The target is the chloroplastic ATP synthase epsilon chain of Euglena gracilis.

Target sequence: MTLDVSIIIPERVFWEKRVEEIILPTLSGQMGVLKDHIPILTGLDIGIILVRQKSSSDWTSLVVTGGFALINSNNVTILVNEAEFGSEINVEQAQISYNSSKHALEMNKDIKRKFELTLNLKKARARFQVTQLKK

Starting nanobody, numbered sequentially: EVQLVESGGGLVQPGGSLTLSCAASGSILSNNLRAWYRQAPGKKRELVAGIITGVSTVYADSVKGRFTISRDNAKNSVYLQMNSLRAEDTAVYYCAVFQFGGRLKGHWGQGTLVTVSS

Modelled complex:
Amino acid sequence: MTLDVSIIIPERVFWEKRVEEIILPTLSGQMGVLKDHIPILTGLDIGIILVRQKSSSDWTSLVVTGGFALINSNNVTILVNEAEFGSEINVEQAQISYNSSKHALEMNKDIKRKFELTLNLKKARARFQVTQLKK
Amino acid sequence: EVQLVESGGGLVQPGGSLTLSCAASGSILSNNLRAWYRQAPGKKRELVAGIITGVSTVYADSVKGRFTISRDNAKNSVYLQMNSLRAEDTAVYYCAVFQFGGRLKGHWGQGTLVTVSS
């Protein structure tokens, strides 16, 4: 038996597959899910989802922003605002975006913008980090 | 076929409150996820809150502590209580249902406008 994983963005079902393991970026840290996991509803941080479809060393990676995960009866339903495959991210562009976002937050003096810039940095960091997994 | 109808939107001053309702008709499986999304002008639709079976809830960080999602299974309805409203909460609010199964199928309402303005 495997997990039935659905990743959903507002526009559509982004990705749907049967998998052996999924690692979620929860607000309290990384959470690994295998078959027969107890039921749970949890918030997701901006971060990297890792999915393993077979008993192999290869993982599929996704960068996600803001969402929820529901685990029940070997179904994993992931509602996120944005999703992007790690394999589709350009390394150079991601590095530039990360450095730019980091600088923008460091130089920011407007308290009203701090939350937005922090989220931008988290996303840019995750996008850059996922490209480093492809080495 | 599942149909969802939102209501309760309107114009409200900053700091005010509104309650949105989402009535569902048609066949809905007992195991489902009900959610509220919103879309501000010129922005992508974003998840606001979700609820399963009337017990477990999750919220977007931007609304946590201010918004409460609830569910009335007898009326096949979901509610979003919005308190301490801010200008950035101005959006069209949509309810959605996602039913469990091998093929997850989402159904959406037509939306209700919330405007937070002085």
């Amino acid at each position: 038996m495997t997990l039935d994983v659905s990743i959903i963005i507002p526009e559509r079902v982004f990705w749907e597959k049967r998998v052996e393991e999924i690692i979620l970026p929860t607000l309290s840290g990384q959470m690994g899910v295998l078959k027969d996991h107890i039921p749970i509803l949890t918030g997701l941080d901006i971060g990297i989802i890792l999915v393993r479809q077979k008993s192999s060393s290869d993982w599929t990676s996704l960068v996600v922003t803001g969402g929820f995960a529901l685990i029940n009866s070997n179904n994993v339903t992931i509602l996120v605002n944005e999703a992007e495959f790690g394999s589709e991210i350009n390394v150079e562009q991601a590095q530039i975006s990360y450095n730019s976002s980091k600088h923008a937050l460091e130089m920011n003096k407007d308290i009203k913008r701090k939350f937005e810039l922090t989220l931008n940095l988290k996303k840019a960091r995750a996008r850059f980090q996922v490209t480093q997994l492809k080495k | 076929e599942v149909q969802l109808v939102e209501s309760g939107g309107g114009l409200v001053q900053p700091g005010g409150s509104l309650t949105l309702s989402c009535a569902a008709s048609g066949s809905i499986l007992s195991n489902n996820l009900r959610a509220w999304y919103r879309q501000a002008p010129g922005k992508k639709r974003e998840l606001v809150a979700g609820i399963i079976t009337g017990v477990s809830t999750v919220y977007a960080d931007s609304v946590k502590g201010r918004f409460t999602i609830s569910r009335d299974n007898a009326k096949n309805s979901v509610y979003l209580q919005m308190n301490s409203l801010r200008a950035e909460d101005t959006a069209v609010y949509y309810c959605a249902v996602f039913q469990f199964g091998g093929r997850l199928k989402g159904h959406w309402g037509q939306g209700t406008l919330v405007t937070v303005s002085s």

All structures and binding effects described here are inferred by computation, not observed.

## Candidate 1: S56L, V58A, F98H

With S56L, V58A and F98H, the binder is predicted to bind more avidly, and it becomes the running best. In CDR2, Ala58 keeps valine's contacts with target Leu41, Thr42 and Phe68, while Leu56 only grazes Leu41, on which serine rested. In CDR3, His98 replaces phenylalanine against target Leu79. Binder Lys44 gains a salt bridge to target Glu82, and binder Asp61 meets target Leu27. The smaller alanine may ease the fit, but no swap can be credited individually.

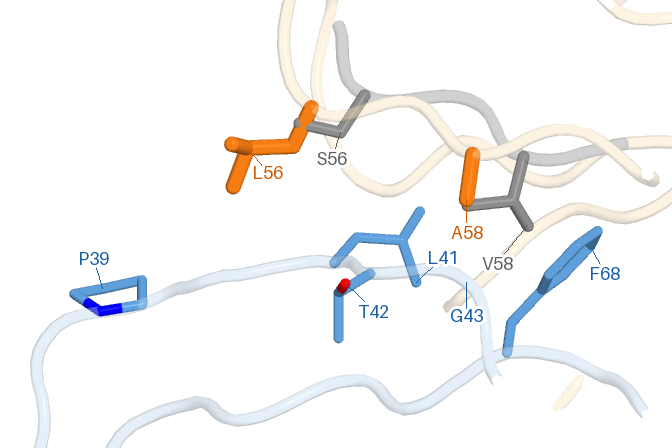
V58A and S56L near target Leu41, Thr42 and Phe68, with old side chains gray, new ones orange and target residues blue. Throughout, dashed lines are the polar contacts of just the one model drawn; the text goes by what most predictions agree on, which may be fewer bonds.

## Candidate 2: N31S, A58Y, H98V

The N31S, A58Y, H98V variant is expected to lose much of its affinity and is set aside. Beforehand, binder Asn31 brushes target Asn72, Ala58 sits against target Leu41, Thr42 and Phe68, and His98 meets target Leu79. The variant cannot be placed reliably, so its contacts are unknown. Tyrosine may overfill the space around Ala58, though the other swaps could contribute.

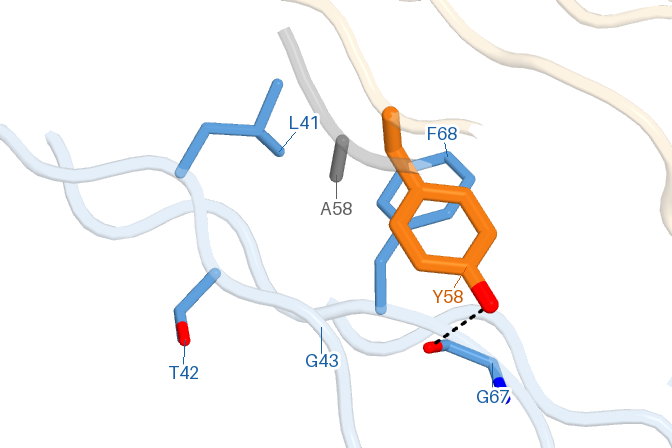
A58Y beside target Leu41, Thr42 and Phe68.

## Candidate 3: V55G, L104V

The V55G, L104V variant is a keeper, with slightly better predicted binding. Binder position 55 has no lasting contact either way, and Val104 preserves leucine's hydrophobic contact with target Ile8. Binder Leu56 now reaches target Ile40, and framework Trp108 reaches target Pro10, suggesting a small resettling of the interface.

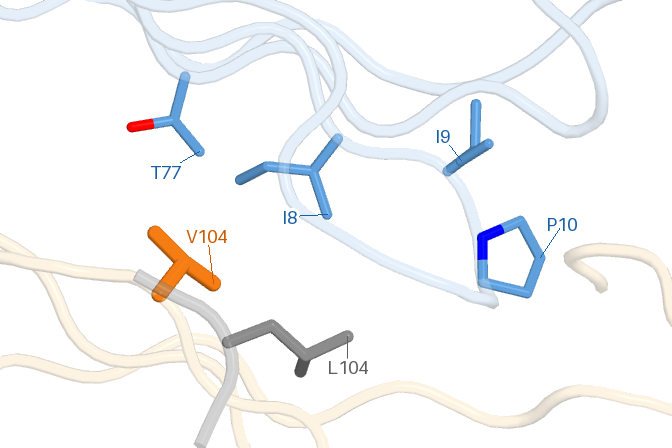
L104V beside target Ile8 and Pro10.

## Candidate 4: L56W, Y59F

The L56W, Y59F form grips the target less tightly in the prediction and is discarded. Binder Trp56 spreads over target Pro39, Ile40 and Leu41, where leucine met Ile40. Phe59, like tyrosine, only skims target Leu27 and Phe68. Other contacts appear, but binder Trp108 leaves target Pro10. The bulky indole may shift the binder, although the missing hydroxyl at 59 could also matter.

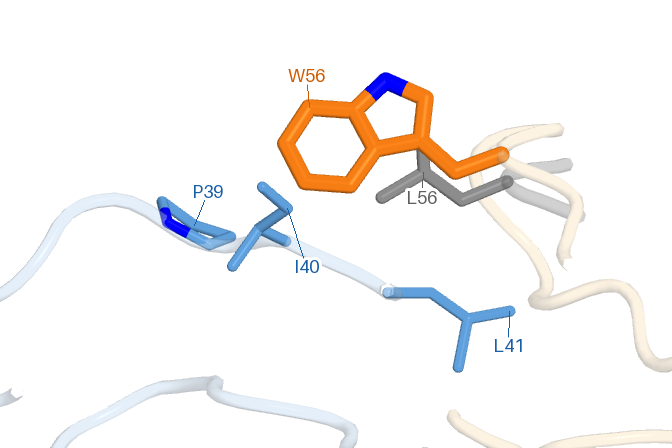
L56W beside target Pro39, Ile40 and Leu41.

## Candidate 5: F100Y

The binder bearing F100Y is computed to engage the target more tightly than the running best does, and replaces it. Both rings lie against target Leu70, so the contacts do not explain the gain. The added hydroxyl may suit the polar surroundings of target Asn72 and Thr77.

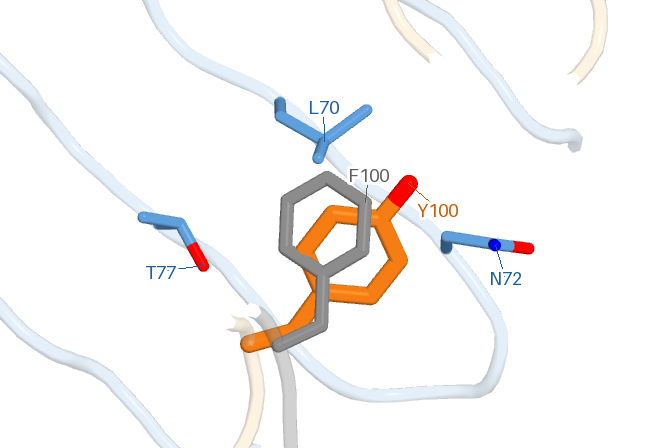
F100Y beside target Leu70, Asn72 and Thr77.

## Candidate 6: L33I, I52T

L33I and I52T are predicted to leave the binder better able to bind, and both are carried forward. In CDR1, Ile33 adds target Leu70 and Thr77 to leucine's contact with Leu79. In CDR2, Thr52 keeps target Leu70 and adds Leu41. These β-branched side chains may together fit the largely hydrophobic strands more closely.

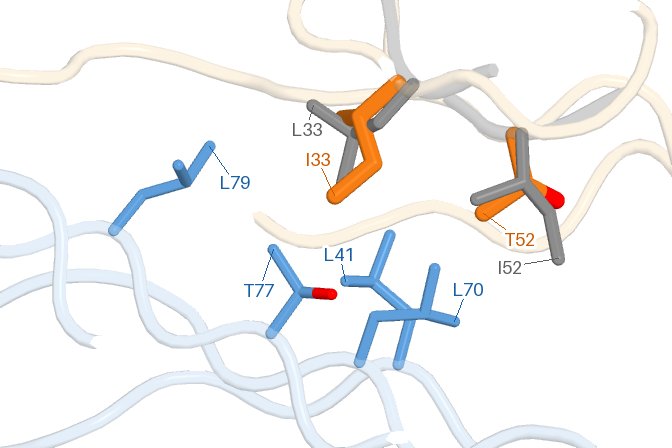
L33I and I52T with target Leu41, Leu70, Thr77 and Leu79.

## Candidate 7: R34M

With R34M, the binder is expected to bind much as before, so Arg34 stays. Neither side chain at this CDR1 position touches the target consistently. Binder Lys105 gains a hydrogen bond to target Ser6 and a salt bridge to target Glu16, without evident benefit.

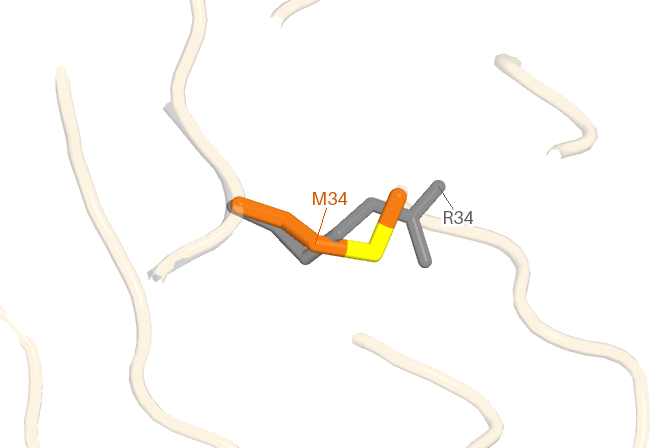
R34M, with no target residue close enough to draw.

## Candidate 8: Y100L

The Y100L variant is predicted to keep roughly the affinity of the running best and is not adopted. Leu100 retains tyrosine's contact with target Thr77 but gives up Leu70. An aromatic ring therefore seems dispensable here, at least in this background.

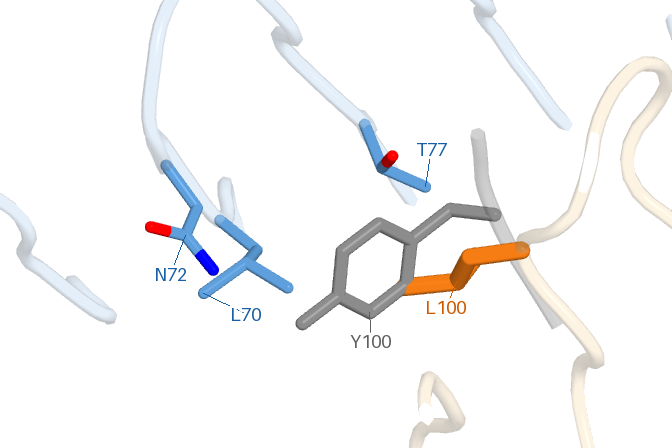
Y100L beside target Leu70, Asn72 and Thr77.

## Candidate 9: H98F, Y100L, G106P

The H98F, Y100L, G106P variant brings no clear predicted gain or loss, and the running best stands. Binder Phe98 adds target Ile8 to Leu79, Leu100 keeps only target Thr77, and position 106 still makes no stable contact. Binder Lys44 loses its salt bridge and Thr52 leaves target Leu41, which may offset the added packing.

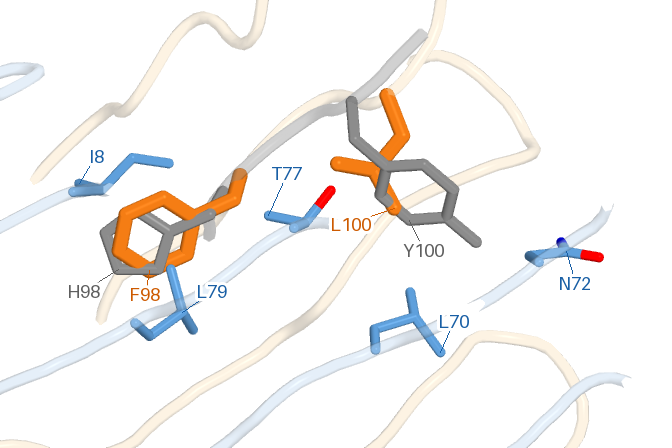
Y100L and H98F with target Ile8, Leu70, Thr77 and Leu79.

## Candidate 10: L56Y, Y100N

As modelled, the L56Y, Y100N form grips the target far less tightly and is dropped. Binder Tyr56 keeps target Leu41 but loses Ile40. Asn100 trades packing against target Leu70 and Thr77 for a hydrogen bond to Asn75, and framework Leu47 leaves target Gly67. New contacts between CDR3 and target Ile8 and Glu16 apparently fail to compensate, and either swap could be responsible.

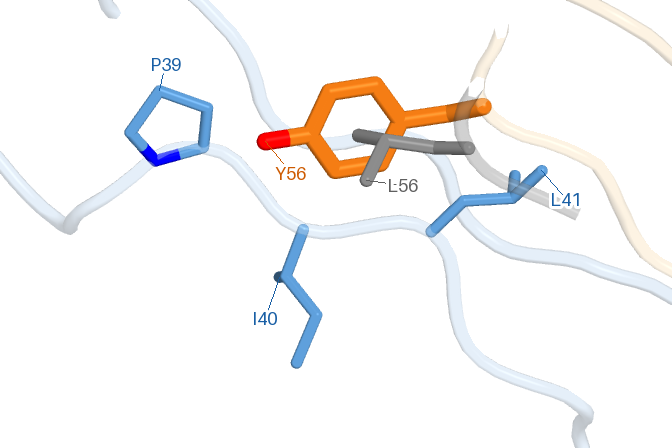
L56Y beside target Pro39, Ile40 and Leu41.

## Candidate 11: L56Y, Y100W

The binder bearing L56Y and Y100W is predicted to engage the target far less tightly than the running best, which is retained. Binder Trp100 keeps target Leu70 and Thr77 and adds Asn75, yet Tyr56 again loses target Ile40 and Leu47 loses target Gly67. The Lys44 salt bridge also goes. Similar losses with such different residues at 100 cast suspicion on Tyr56, without isolating it.

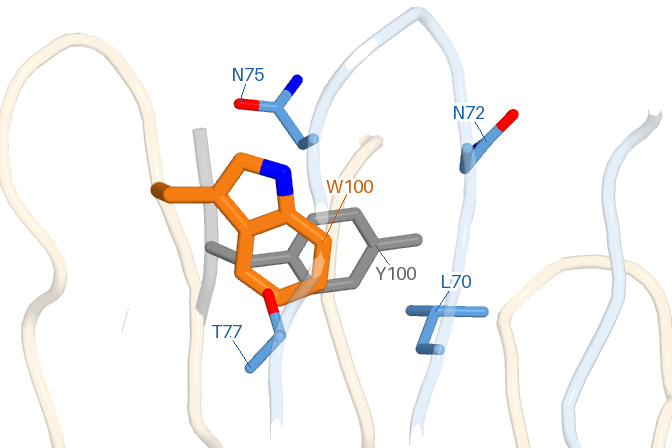
Y100W beside target Leu70, Asn75 and Thr77.

## Candidate 12: L56V

L56V is computed to leave the binder far less able to bind, so Leu56 stays. Valine touches target Leu41 but, unlike leucine, misses Ile40. This lone swap shows that position 56 is sensitive, perhaps because branching next to the backbone fits poorly there. Reaching Ile40 is not the whole explanation, since Trp56 does so in a poorer candidate.

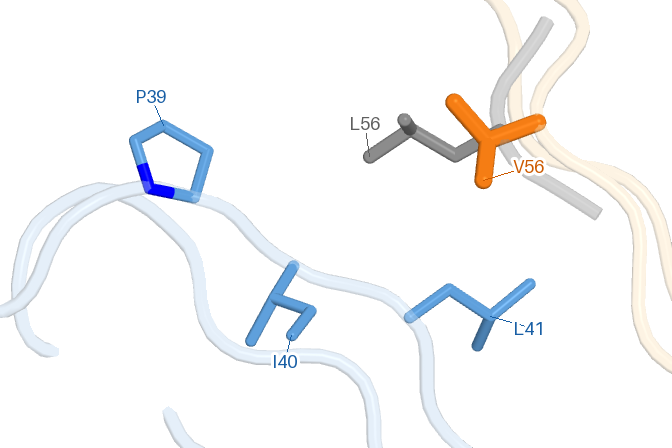
L56V beside target Pro39, Ile40 and Leu41.

## Candidate 13: H98F, Y100L, G102P

With H98F, Y100L and G102P, predicted binding is about as before, and the swaps are not kept. Binder Phe98 meets target Leu79 as histidine does, while Leu100 has only a glancing hold on target Leu70 and Thr77, where tyrosine packed. Position 102 forms no lasting contact with either residue. These CDR3 positions appear fairly tolerant.

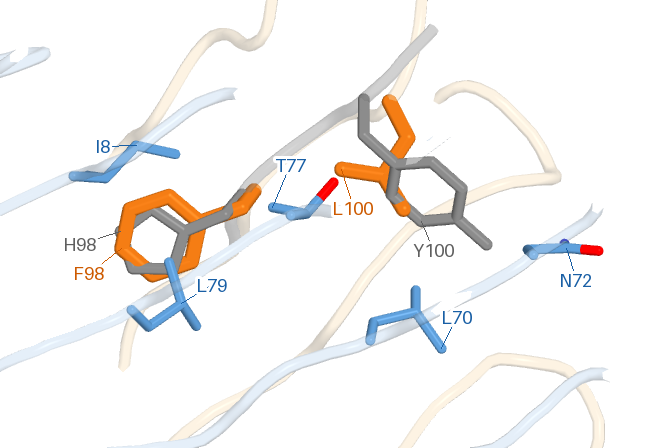
Y100L and H98F near target Leu70, Thr77 and Leu79.

## Candidate 14: L56S, Y100L

The L56S, Y100L variant is expected to roughly match the affinity of the running best, and does not replace it. Binder Ser56 keeps target Leu41 and loses Ile40, while Leu100 keeps target Thr77 and loses Leu70. Losing Ile40 is thus tolerable here. Valine and the aromatics at 56 may instead suffer from shape or bulk, which the small serine avoids.

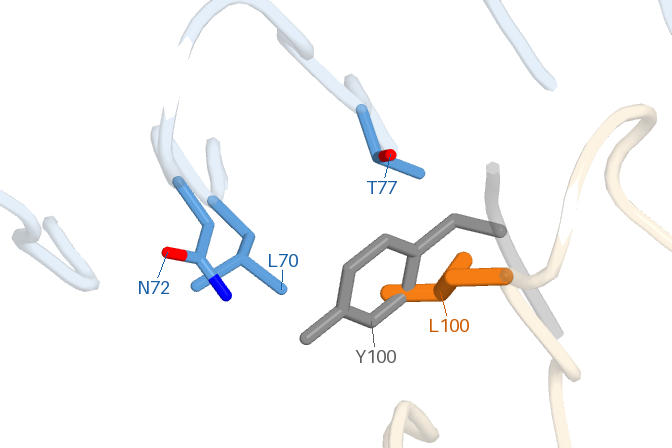
Y100L near target Leu70, Asn72 and Thr77.

## Candidate 15: G101N

The G101N variant is a keeper, predicted to bind better. Binder Gly101 brushes target Asn75, whereas Asn101 has no persistent contact. Its neighbour Tyr100, however, leaves target Leu70 and forms a hydrogen bond with target Asp4. Replacing a flexible glycine may favor a loop shape that brings the hydroxyl to this carboxylate.

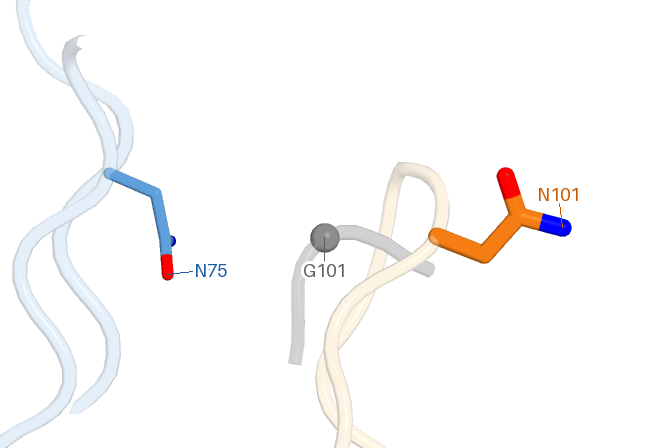
G101N beside target Asn75.

## Candidate 16: A58V, Y100L

The A58V, Y100L form is predicted to grip far less tightly and is rejected. In the running best, Ala58 rests on target Leu41 and Phe68, and Tyr100 on target Asp4 and Asn75. No dependable bound structure emerges for the variant. Valine may now crowd a site it occupied in the starting design, and leucine, though tolerated earlier, cannot hydrogen-bond to Asp4. The two effects cannot be separated.

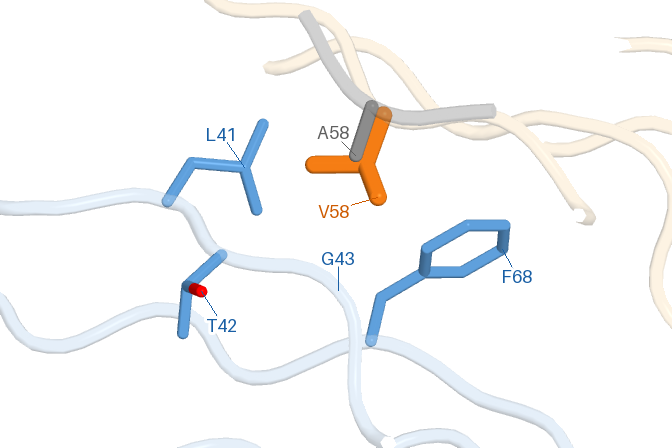
A58V beside target Leu41, Thr42 and Phe68.

## The resulting design

Candidate 15 is the overall best, with far better predicted binding than the start and a confidently modelled interface. It carries L33I, I52T, V55G, S56L, V58A, F98H, F100Y, G101N and L104V.

Final sequence: EVQLVESGGGLVQPGGSLTLSCAASGSILSNNIRAWYRQAPGKKRELVAGITTGGLTAYADSVKGRFTISRDNAKNSVYLQMNSLRAEDTAVYYCAVHQYNGRVKGHWGQGTLVTVSS

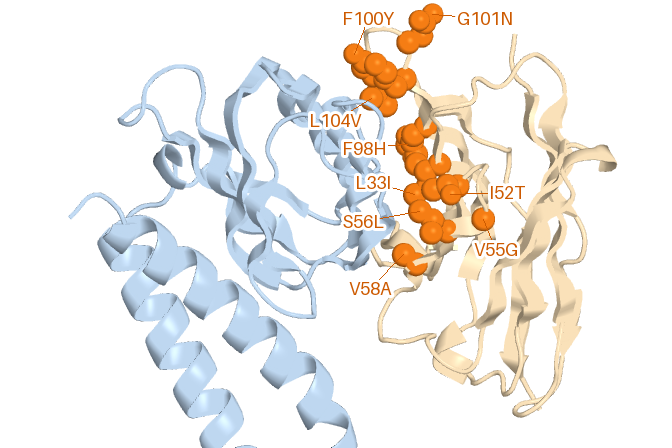
The final complex, with the target pale blue, the binder pale orange and side chains that differ from the start as orange spheres.

The predictions favor modestly sized side chains over the hydrophobic surface formed by target Leu41, Phe68, Leu70 and Leu79, supplied by binder Ile33, Thr52, Ala58 and His98. The framework contributes too: Leu47 covers target Gly67, Phe68, Leu79 and Val80 and makes a backbone hydrogen bond to Asn81, while binder Tyr37, Arg45 and Trp108 surround target Pro10. In CDR3, they favor an aliphatic residue at 104 against target Ile8, and Tyr100 accompanied by Asn101, with the hydroxyl reaching target Asp4.

At binder position 56, the predictions favor leucine, tolerate serine, and argue against valine and probably aromatics. They also suggest keeping 58 small, although that position never changes alone. Extra contacts from a larger side chain are no assurance of better predicted binding.